Antibody replacements at the surface of O27280

The starting design was an antibody Fv whose heavy and light chain loops lay across strands and short helical stretches of its target, the protein with UniProt accession O27280. All structures and binding effects described here were computed, and none was measured.

Target: MDSMNVPEVLEIKRIVEESESVKTFIFSWDFRREVRPGQFVMVWDFRDEKPMSVSLIDPVRSEIGISIRRVGEFTDRVHGLSEGDLLGIRGPYGRGFELMGRDILLVGGGIGMAPLAALADEATARGMRVDALVAARTADELLFLDRLEAAGVNISTCTDDGSCGFKGFAHERLLTLEENHDMAAVCGPEPMMFQVMRILDERDVPAQLSLERYMKCAVGICGQCCLDDTGFRVCAEGPVFWSQELSRVREFGRYRRDPAGRRVPW

Starting design: VH: QVQLVQSGAEVKKPGSSVKVSCKASGGTFLTDGISWVRQAPGQGLEWMGRIIPRTGRADYAQKFQGRVTITADKSTSTAYMELSSLRSEDTAVYYCARDDEYEGNFDPWGQGTAVTVSS VL: DIQMTQSPSSLSASVGDRVTITCRASQSINSYLSWYQQKPGKAPKLLIYAASSLQSGVPSRFSGSGSGTDFTLTITSLQPEDFATYYCQQSTWDPRTFGQGTKVEIK

Modelled complex:
Amino acid sequence: MDSMNVPEVLEIKRIVEESESVKTFIFSWDFRREVRPGQFVMVWDFRDEKPMSVSLIDPVRSEIGISIRRVGEFTDRVHGLSEGDLLGIRGPYGRGFELMGRDILLVGGGIGMAPLAALADEATARGMRVDALVAARTADELLFLDRLEAAGVNISTCTDDGSCGFKGFAHERLLTLEENHDMAAVCGPEPMMFQVMRILDERDVPAQLSLERYMKCAVGICGQCCLDDTGFRVCAEGPVFWSQELSRVREFGRYRRDPAGRRVPW
Amino acid sequence: QVQLVQSGAEVKKPGSSVKVSCKASGGTFLTDGISWVRQAPGQGLEWMGRIIPRTGRADYAQKFQGRVTITADKSTSTAYMELSSLRSEDTAVYYCARDDEYEGNFDPWGQGTAVTVSS
Amino acid sequence: DIQMTQSPSSLSASVGDRVTITCRASQSINSYLSWYQQKPGKAPKLLIYAASSLQSGVPSRFSGSGSGTDFTLTITSLQPEDFATYYCQQSTWDPRTFGQGTKVEIK
Repeated sequence: MDSMNVPEVLEIKRIVEESESVKTFIFSWDFRREVRPGQFVMVWDFRDEKPMSVSLIDPVRSEIGISIRRVGEFTDRVHGLSEGDLLGIRGPYGRGFELMGRDILLVGGGIGMAPLAALADEATARGMRVDALVAARTADELLFLDRLEAAGVNISTCTDDGSCGFKGFAHERLLTLEENHDMAAVCGPEPMMFQVMRILDERDVPAQLSLERYMKCAVGICGQCCLDDTGFRVCAEGPVFWSQELSRVREFGRYRRDPAGRRVPW
Repeated sequence: QVQLVQSGAEVKKPGSSVKVSCKASGGTFLTDGISWVRQAPGQGLEWMGRIIPRTGRADYAQKFQGRVTITADKSTSTAYMELSSLRSEDTAVYYCARDDEYEGNFDPWGQGTAVTVSS
Repeated sequence: DIQMTQSPSSLSASVGDRVTITCRASQSINSYLSWYQQKPGKAPKLLIYAASSLQSGVPSRFSGSGSGTDFTLTITSLQPEDFATYYCQQSTWDPRTFGQGTKVEIK
């Protein structure tokens, strides 16, 4: 418990270039600190600290992988690092995905596929049938396709520009897919997750969705990650929520809050 | 099933170049890496380098740095390896292979391209 | 560069024999090790990846073990089609490197 709140300085062992803008950083990890798909870690570059999703969980090799999209100053600095360089990592934090049944649907948008790739590995290792809908703006941004295929995942793709797979949004593609899943796991842009959740609710498919919010402490103390209406703290009670939990949250899919607590449209 | 089909055998003179093609067919275009591995007569396997077609990034073994160029054309699902300044020691069978980005294993392999360098 | 040393360089065996081939890395490669079978005039064929994971379509008489620096390929009941040359390959470090090969011949 207490050791999880202090960053451990770890050496980058391997870097996988997932796309022009996404890299996976692999570290040795002591699995006495258990990690579940859907949990997150705080990554510290010795100047700033940001939450990042775990995309690879390998207890056999004692390795963990963290996928990071280049989107600003912090992530630009991290993307400039090489194997052998150091990062601080604290965690894991939050509630991960729970697996149930025999058939699971994954719906991922952009970097949201990172925690779902980790979940796919766990699900296939349990002998579940895994279908994945992988969405991006363009073909070059579709993530983890070869990894998912190698794991035996049945992949459907969609791109906004139609450069690969179905031309359109994830929820539009979802309407054309089979409805016989025991559960679904969803992660990506919040507007996409909202539309996907509505469809899954109409189909009576239990769904878990992974949310992003601003985080400071990551242990539920500061309140910066709270959802309106319920007071759920994304870092403590989430980031993974059941669709039933989110159905009571007016904020979800409609707006977010900045670090100062102001409403900002999606 | 994905198959990798390479261009045909070549006979070259010392000092020239060779460019071997590797076309993916029979399945979804591979976005994993494509590695090039050569095997001299009666010898073992030697990794030359790879390209990741998704990003265009190519990496080369130090031994071949400056002589080898590996490229990919996503529109034709074809990777190319060009080796310049050929020497008799470059006589070998040249293989392409799908290179798993996480595990780094090779599967499938192309059928191989025999390159003979003789004066 | 990581040196991969296979032992033995060659061996003779009969159908039905248990065959063991070892591979030693000059430094730790965790479990990033693959085994290939190659027959004359043919491309290598992947048998084992991740040190111990059996590739789809490979008979269960093949198995792999080890981590770190010492690895073993075992064929529990040698068949006529198993007479070939076997290579290990590490993928932790670039350049990727192979063992020198182990030729398995009929006695």

Binder residues carry H: for the heavy chain or L: for the light chain, and target residues have no prefix. Numbering is sequential along each chain and follows no antibody scheme.

In the starting model, the heavy chain faced a largely acidic surface. CDR-H1 met D146, CDR-H2 lay along E17 to S19, and CDR-H3 set H:Y102 among V16, E18, L56 and R147. The light chain contacted R14, R61 and E63. This design was the initial running best, and each candidate was built from the running best and compared with it.

The first candidate was H:R57H + H:E101L + H:Y102D. H:R57 had formed a salt bridge with E17, H:E101 had sat near the like-charged E18, and H:Y102 had hydrogen-bonded to E18 and R147. The set was predicted to destabilize the complex. No reliable pose emerged, but trading a buried ring for a carboxylate near E18 and giving up a salt bridge were both plausible costs.

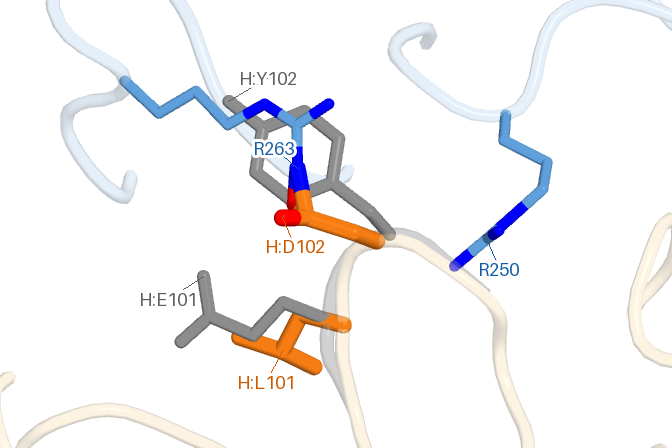
H:Y102D and H:E101L are overlaid on the new pose near target R250 and R263, with old side chains gray, new ones orange and target residues blue. Only one of the repeated predictions is pictured each time, with dashes for its possible hydrogen bonds; the discussion ignores those that don't recur across predictions.

Next came H:D32I + H:Y102W + L:S31H. H:D32 had made a backbone hydrogen bond to D146 despite their shared charge, H:Y102 had occupied its site beside V16, and L:S31 had hydrogen-bonded to R61. Destabilization was again predicted. The binder's placement was uncertain. Tryptophan may have fitted the tyrosine site poorly, though its effect could not be separated from the others.

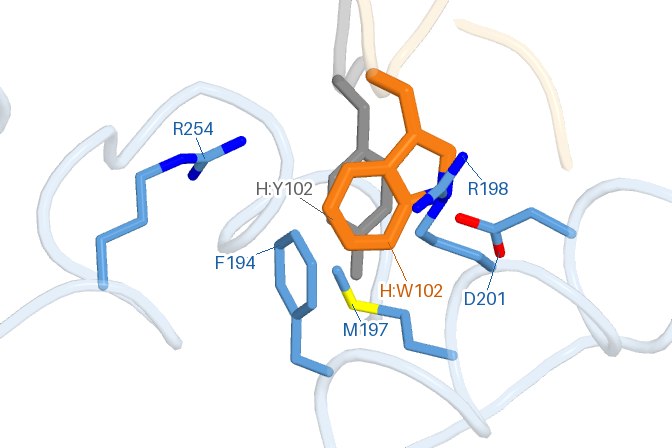
H:Y102W is overlaid on the new pose, with target F194, M197, R198, D201 and R254.

In H:L30R + L:S31N + L:W93Y, only one of the old residues had made steady contact, L:S31 with R61. This candidate was predicted to stabilize the complex greatly and became the running best. H:R30 lay against L145 and D146 and formed salt bridges with D146 and E149. L:N31 both hydrogen-bonded to R61 and packed against it, while L:Y93 found no steady partner. Pairing a long, positive side chain with two helix carboxylates probably helped, as may the closer fit at R61, but the credit belonged to the set.

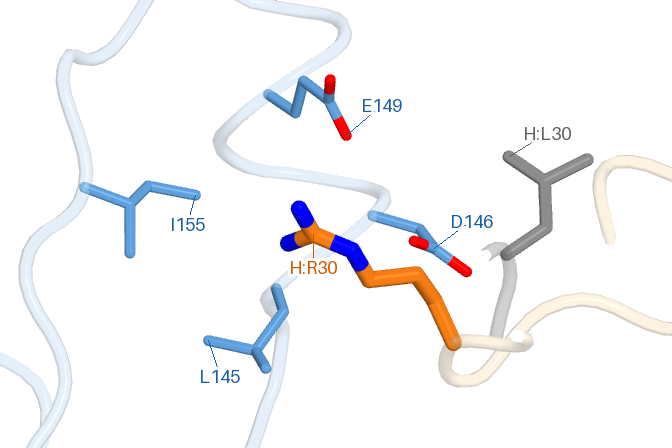
H:L30R is shown with target L145, D146, E149 and I155.

The candidate H:R30L + L:N31S + L:S91H changed those partners of D146, E149 and R61, along with a serine that had no steady contact in the running best. It was predicted to destabilize the complex severely. No pose could be trusted. Undoing two of the preceding replacements might have accounted for the loss, so the histidine's part remained unknown.

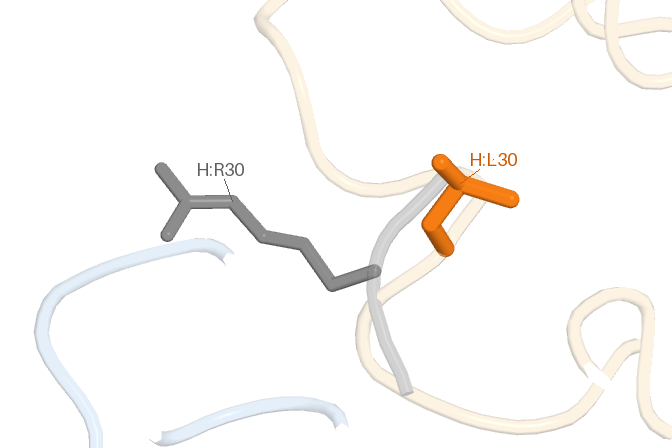
H:R30L is shown with the earlier binder overlaid on the new pose.

L:Y32H replaced a tyrosine that had rested against R14, R61 and E63 and hydrogen-bonded to E63. On its own, it was predicted to destabilize the complex strongly. Although the new contacts were unresolved, the smaller imidazole presumably could not span both arginines and still reach the glutamate.

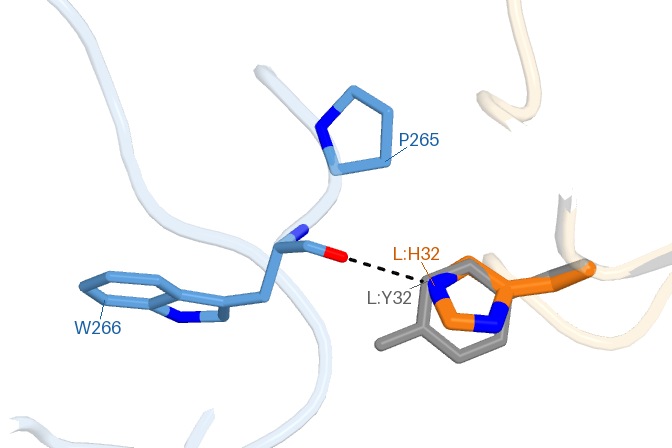
L:Y32H is overlaid on the new pose, with target P265 and W266.

H:D32H + L:N30E altered the aspartate beside D146 and an asparagine that had hydrogen-bonded to the backbone of R61. The prediction was a large destabilization, with no dependable pose. A charged glutamate side chain cannot donate a hydrogen bond as an amide can, which offered one explanation, though the histidine may also have contributed.

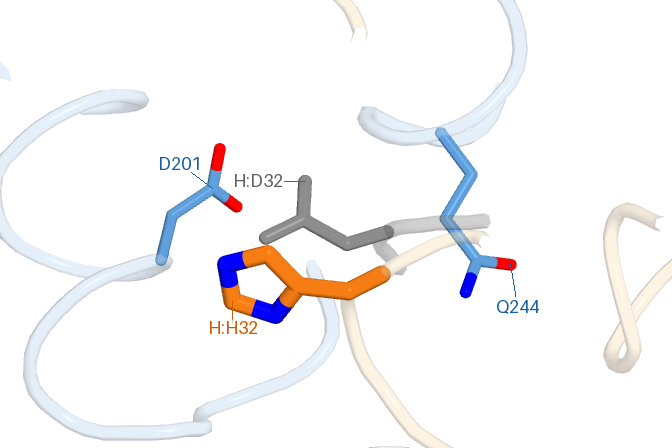
H:D32H is overlaid on the new pose, with target D201 and Q244.

The next candidate, H:R30L + L:N30S + L:N31S, changed the arginine bridging D146 and E149 and both asparagines that had held R61. Together they were predicted to destabilize the complex greatly. The geometry was uncertain, but leucine cannot form salt bridges, and the shorter serines may have held R61 less well.

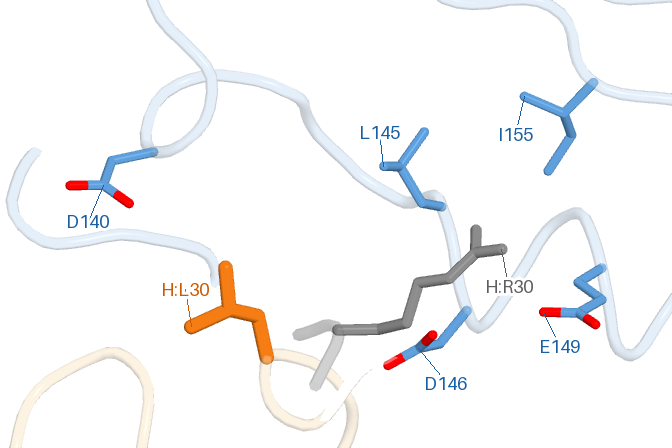
H:R30L is shown with target D140, L145, D146, E149 and I155.

H:R30L + L:N31S + L:Y93F combined replacements facing D146, E149 and R61 with one at a tyrosine lacking steady contact. Strong destabilization was predicted, again without a settled pose. Every candidate containing H:R30L + L:N31S had fared similarly whatever its third replacement, which suggested that this pair mattered without showing which member mattered more.

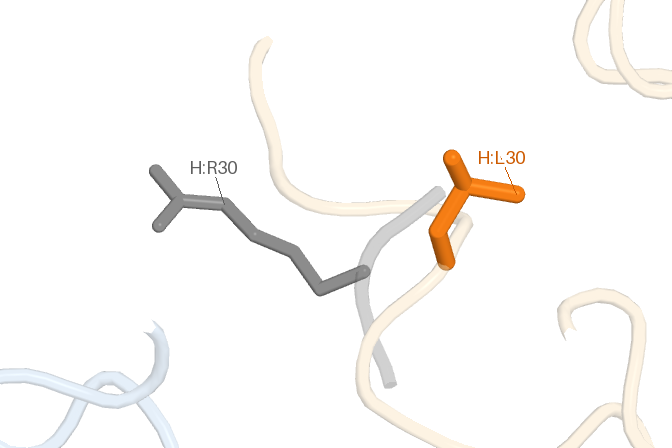
The side chains of H:R30L are overlaid on the new pose.

In H:D32Y + H:D59R + L:T92D, the old H:D32 had pressed against the like-charged D146, while the other two residues had lacked steady partners. The combination was predicted to stabilize the complex and was carried forward as the running best. H:R59 formed a salt bridge with E83, and L:D92 formed one with K13, although it also lay near E63. H:Y32 only grazed D146. Two new charge pairs and relief of the repulsion at D146 probably outweighed the new repulsion at E63, but no replacement was tested alone.

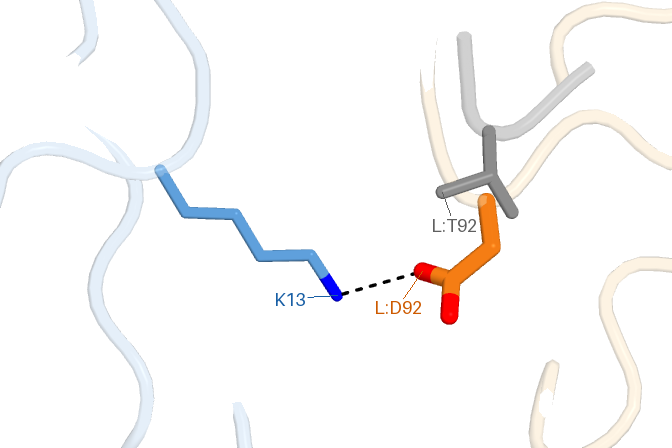
L:T92D is shown with target K13.

L:Y32E replaced a ring that had now been hydrogen-bonding to R14 and E63 while lying against R61 and E63. It was predicted to destabilize the complex severely, and left no credible pose. Glutamate might seem suited to neighboring arginines, but it offers no flat ring and could repel E63. Taken with the histidine result, this pointed to a need for tyrosine's size and hydroxyl.

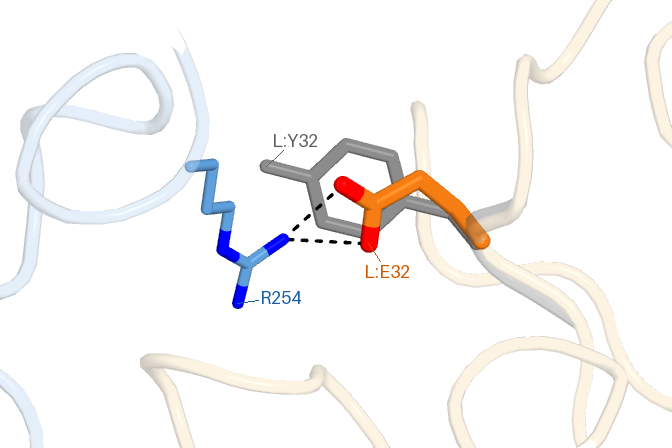
L:Y32E is overlaid on the new pose, with target R254.

H:E101N changed a glutamate that had touched V16 and hydrogen-bonded to the backbone of E17. Predicted stability was essentially unchanged, and the running best stayed. H:N101 still touched V16 but lost the hydrogen bond, and several contacts shifted elsewhere. Any benefit from removing a charge beside this acidic strand may have been offset by the shorter reach.

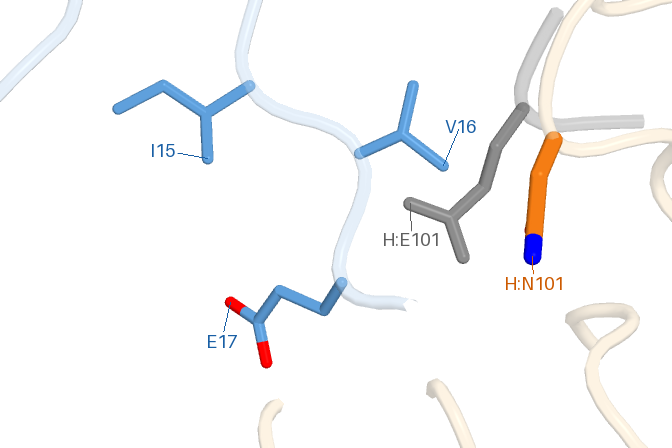
H:E101N is shown with target I15, V16 and E17.

With L:N31R, the residue replaced was an asparagine that had packed against R61 and hydrogen-bonded to it. A large destabilization of the complex was predicted. The new contacts could not be established, but a long, positive side chain facing another arginine probably brought repulsion and crowding.

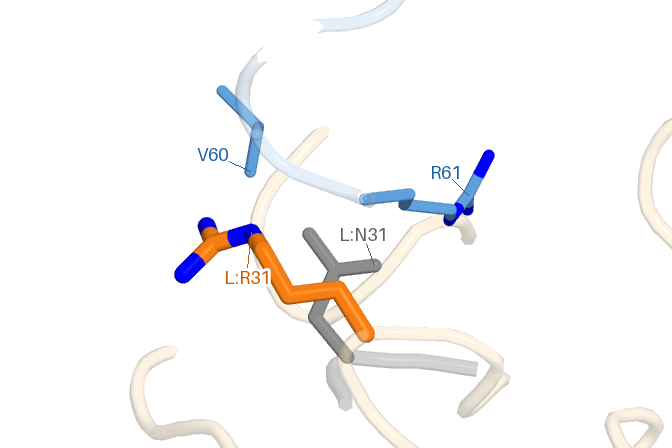
L:N31R is shown with target V60 and R61.

H:Y102G + L:D92T came next. The tyrosine had packed among V16, E18, I26 and R147, with hydrogen bonds to E18 and R147, and the aspartate had paired with K13. This candidate was predicted to destabilize the complex greatly and could not be placed reliably. Glycine presumably left a gap and loosened CDR-H3, while threonine could not keep the salt bridge.

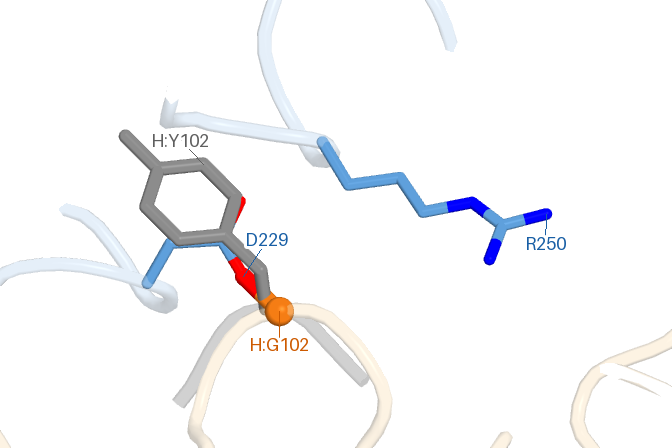
H:Y102G is overlaid on the new pose, with target D229 and R250.

H:E101Q replaced the glutamate that had contacted V16 and the E17 backbone. It was predicted to stabilize the complex greatly and became the running best. H:Q101 kept both contacts and also packed against E17. Glutamine has glutamate's length without its charge. Since the shorter asparagine had brought no gain, the likely advantage was neutrality and reach together.

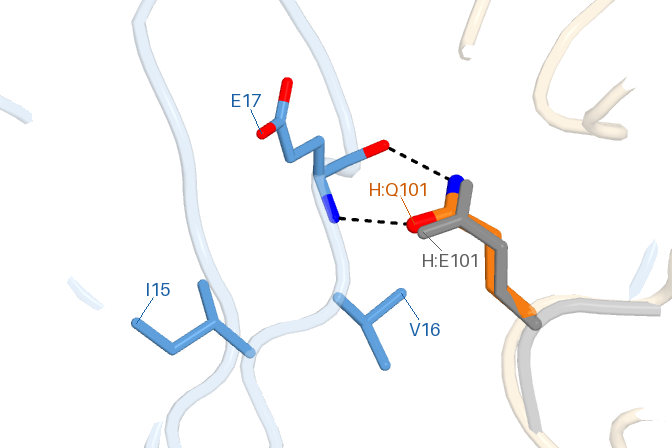
H:E101Q is shown with target I15, V16 and E17.

That candidate was the best overall, with a complex predicted to be far more stable than the starting one. It carried H:L30R + H:D32Y + H:D59R + H:E101Q + L:S31N + L:T92D + L:W93Y.

Final design: VH: QVQLVQSGAEVKKPGSSVKVSCKASGGTFRTYGISWVRQAPGQGLEWMGRIIPRTGRARYAQKFQGRVTITADKSTSTAYMELSSLRSEDTAVYYCARDDQYEGNFDPWGQGTAVTVSS VL: DIQMTQSPSSLSASVGDRVTITCRASQSINNYLSWYQQKPGKAPKLLIYAASSLQSGVPSRFSGSGSGTDFTLTITSLQPEDFATYYCQQSDYDPRTFGQGTKVEIK

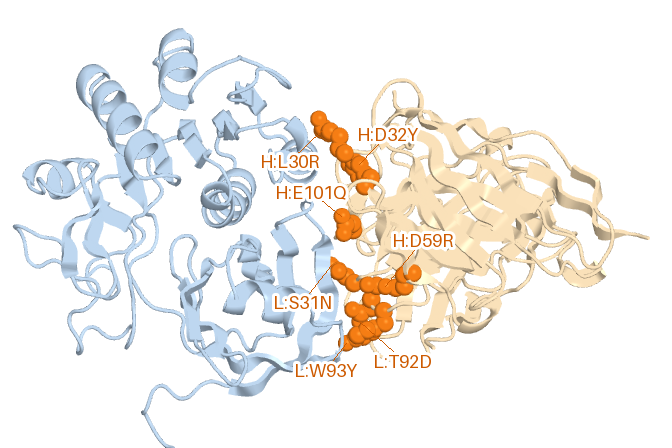
The whole final complex is shown with the target pale blue, the binder pale orange and the side chains differing from the start as orange spheres.

Against this target, the predictions favored heavy chain arginines facing exposed acids: H:R30 at D146 and E149, H:R57 at E17, and H:R59 at E83. They also favored an acid, L:D92, opposite K13, and the ring and hydroxyl of H:Y102 between V16, E18 and R147. Support for all of these came from grouped replacements. Single replacements argued more directly for a long, neutral amide at H:Q101 beside V16 and E17, and for tyrosine at L:Y32 across R14, R61 and E63. Around R61, the models preferred the compact amides of L:N30 and L:N31. The changes they disfavored were replacing H:Y102 or L:Y32, placing an arginine against R61, giving up H:R30 and L:N31 together, and keeping a negative charge where H:Q101 met the acidic strand.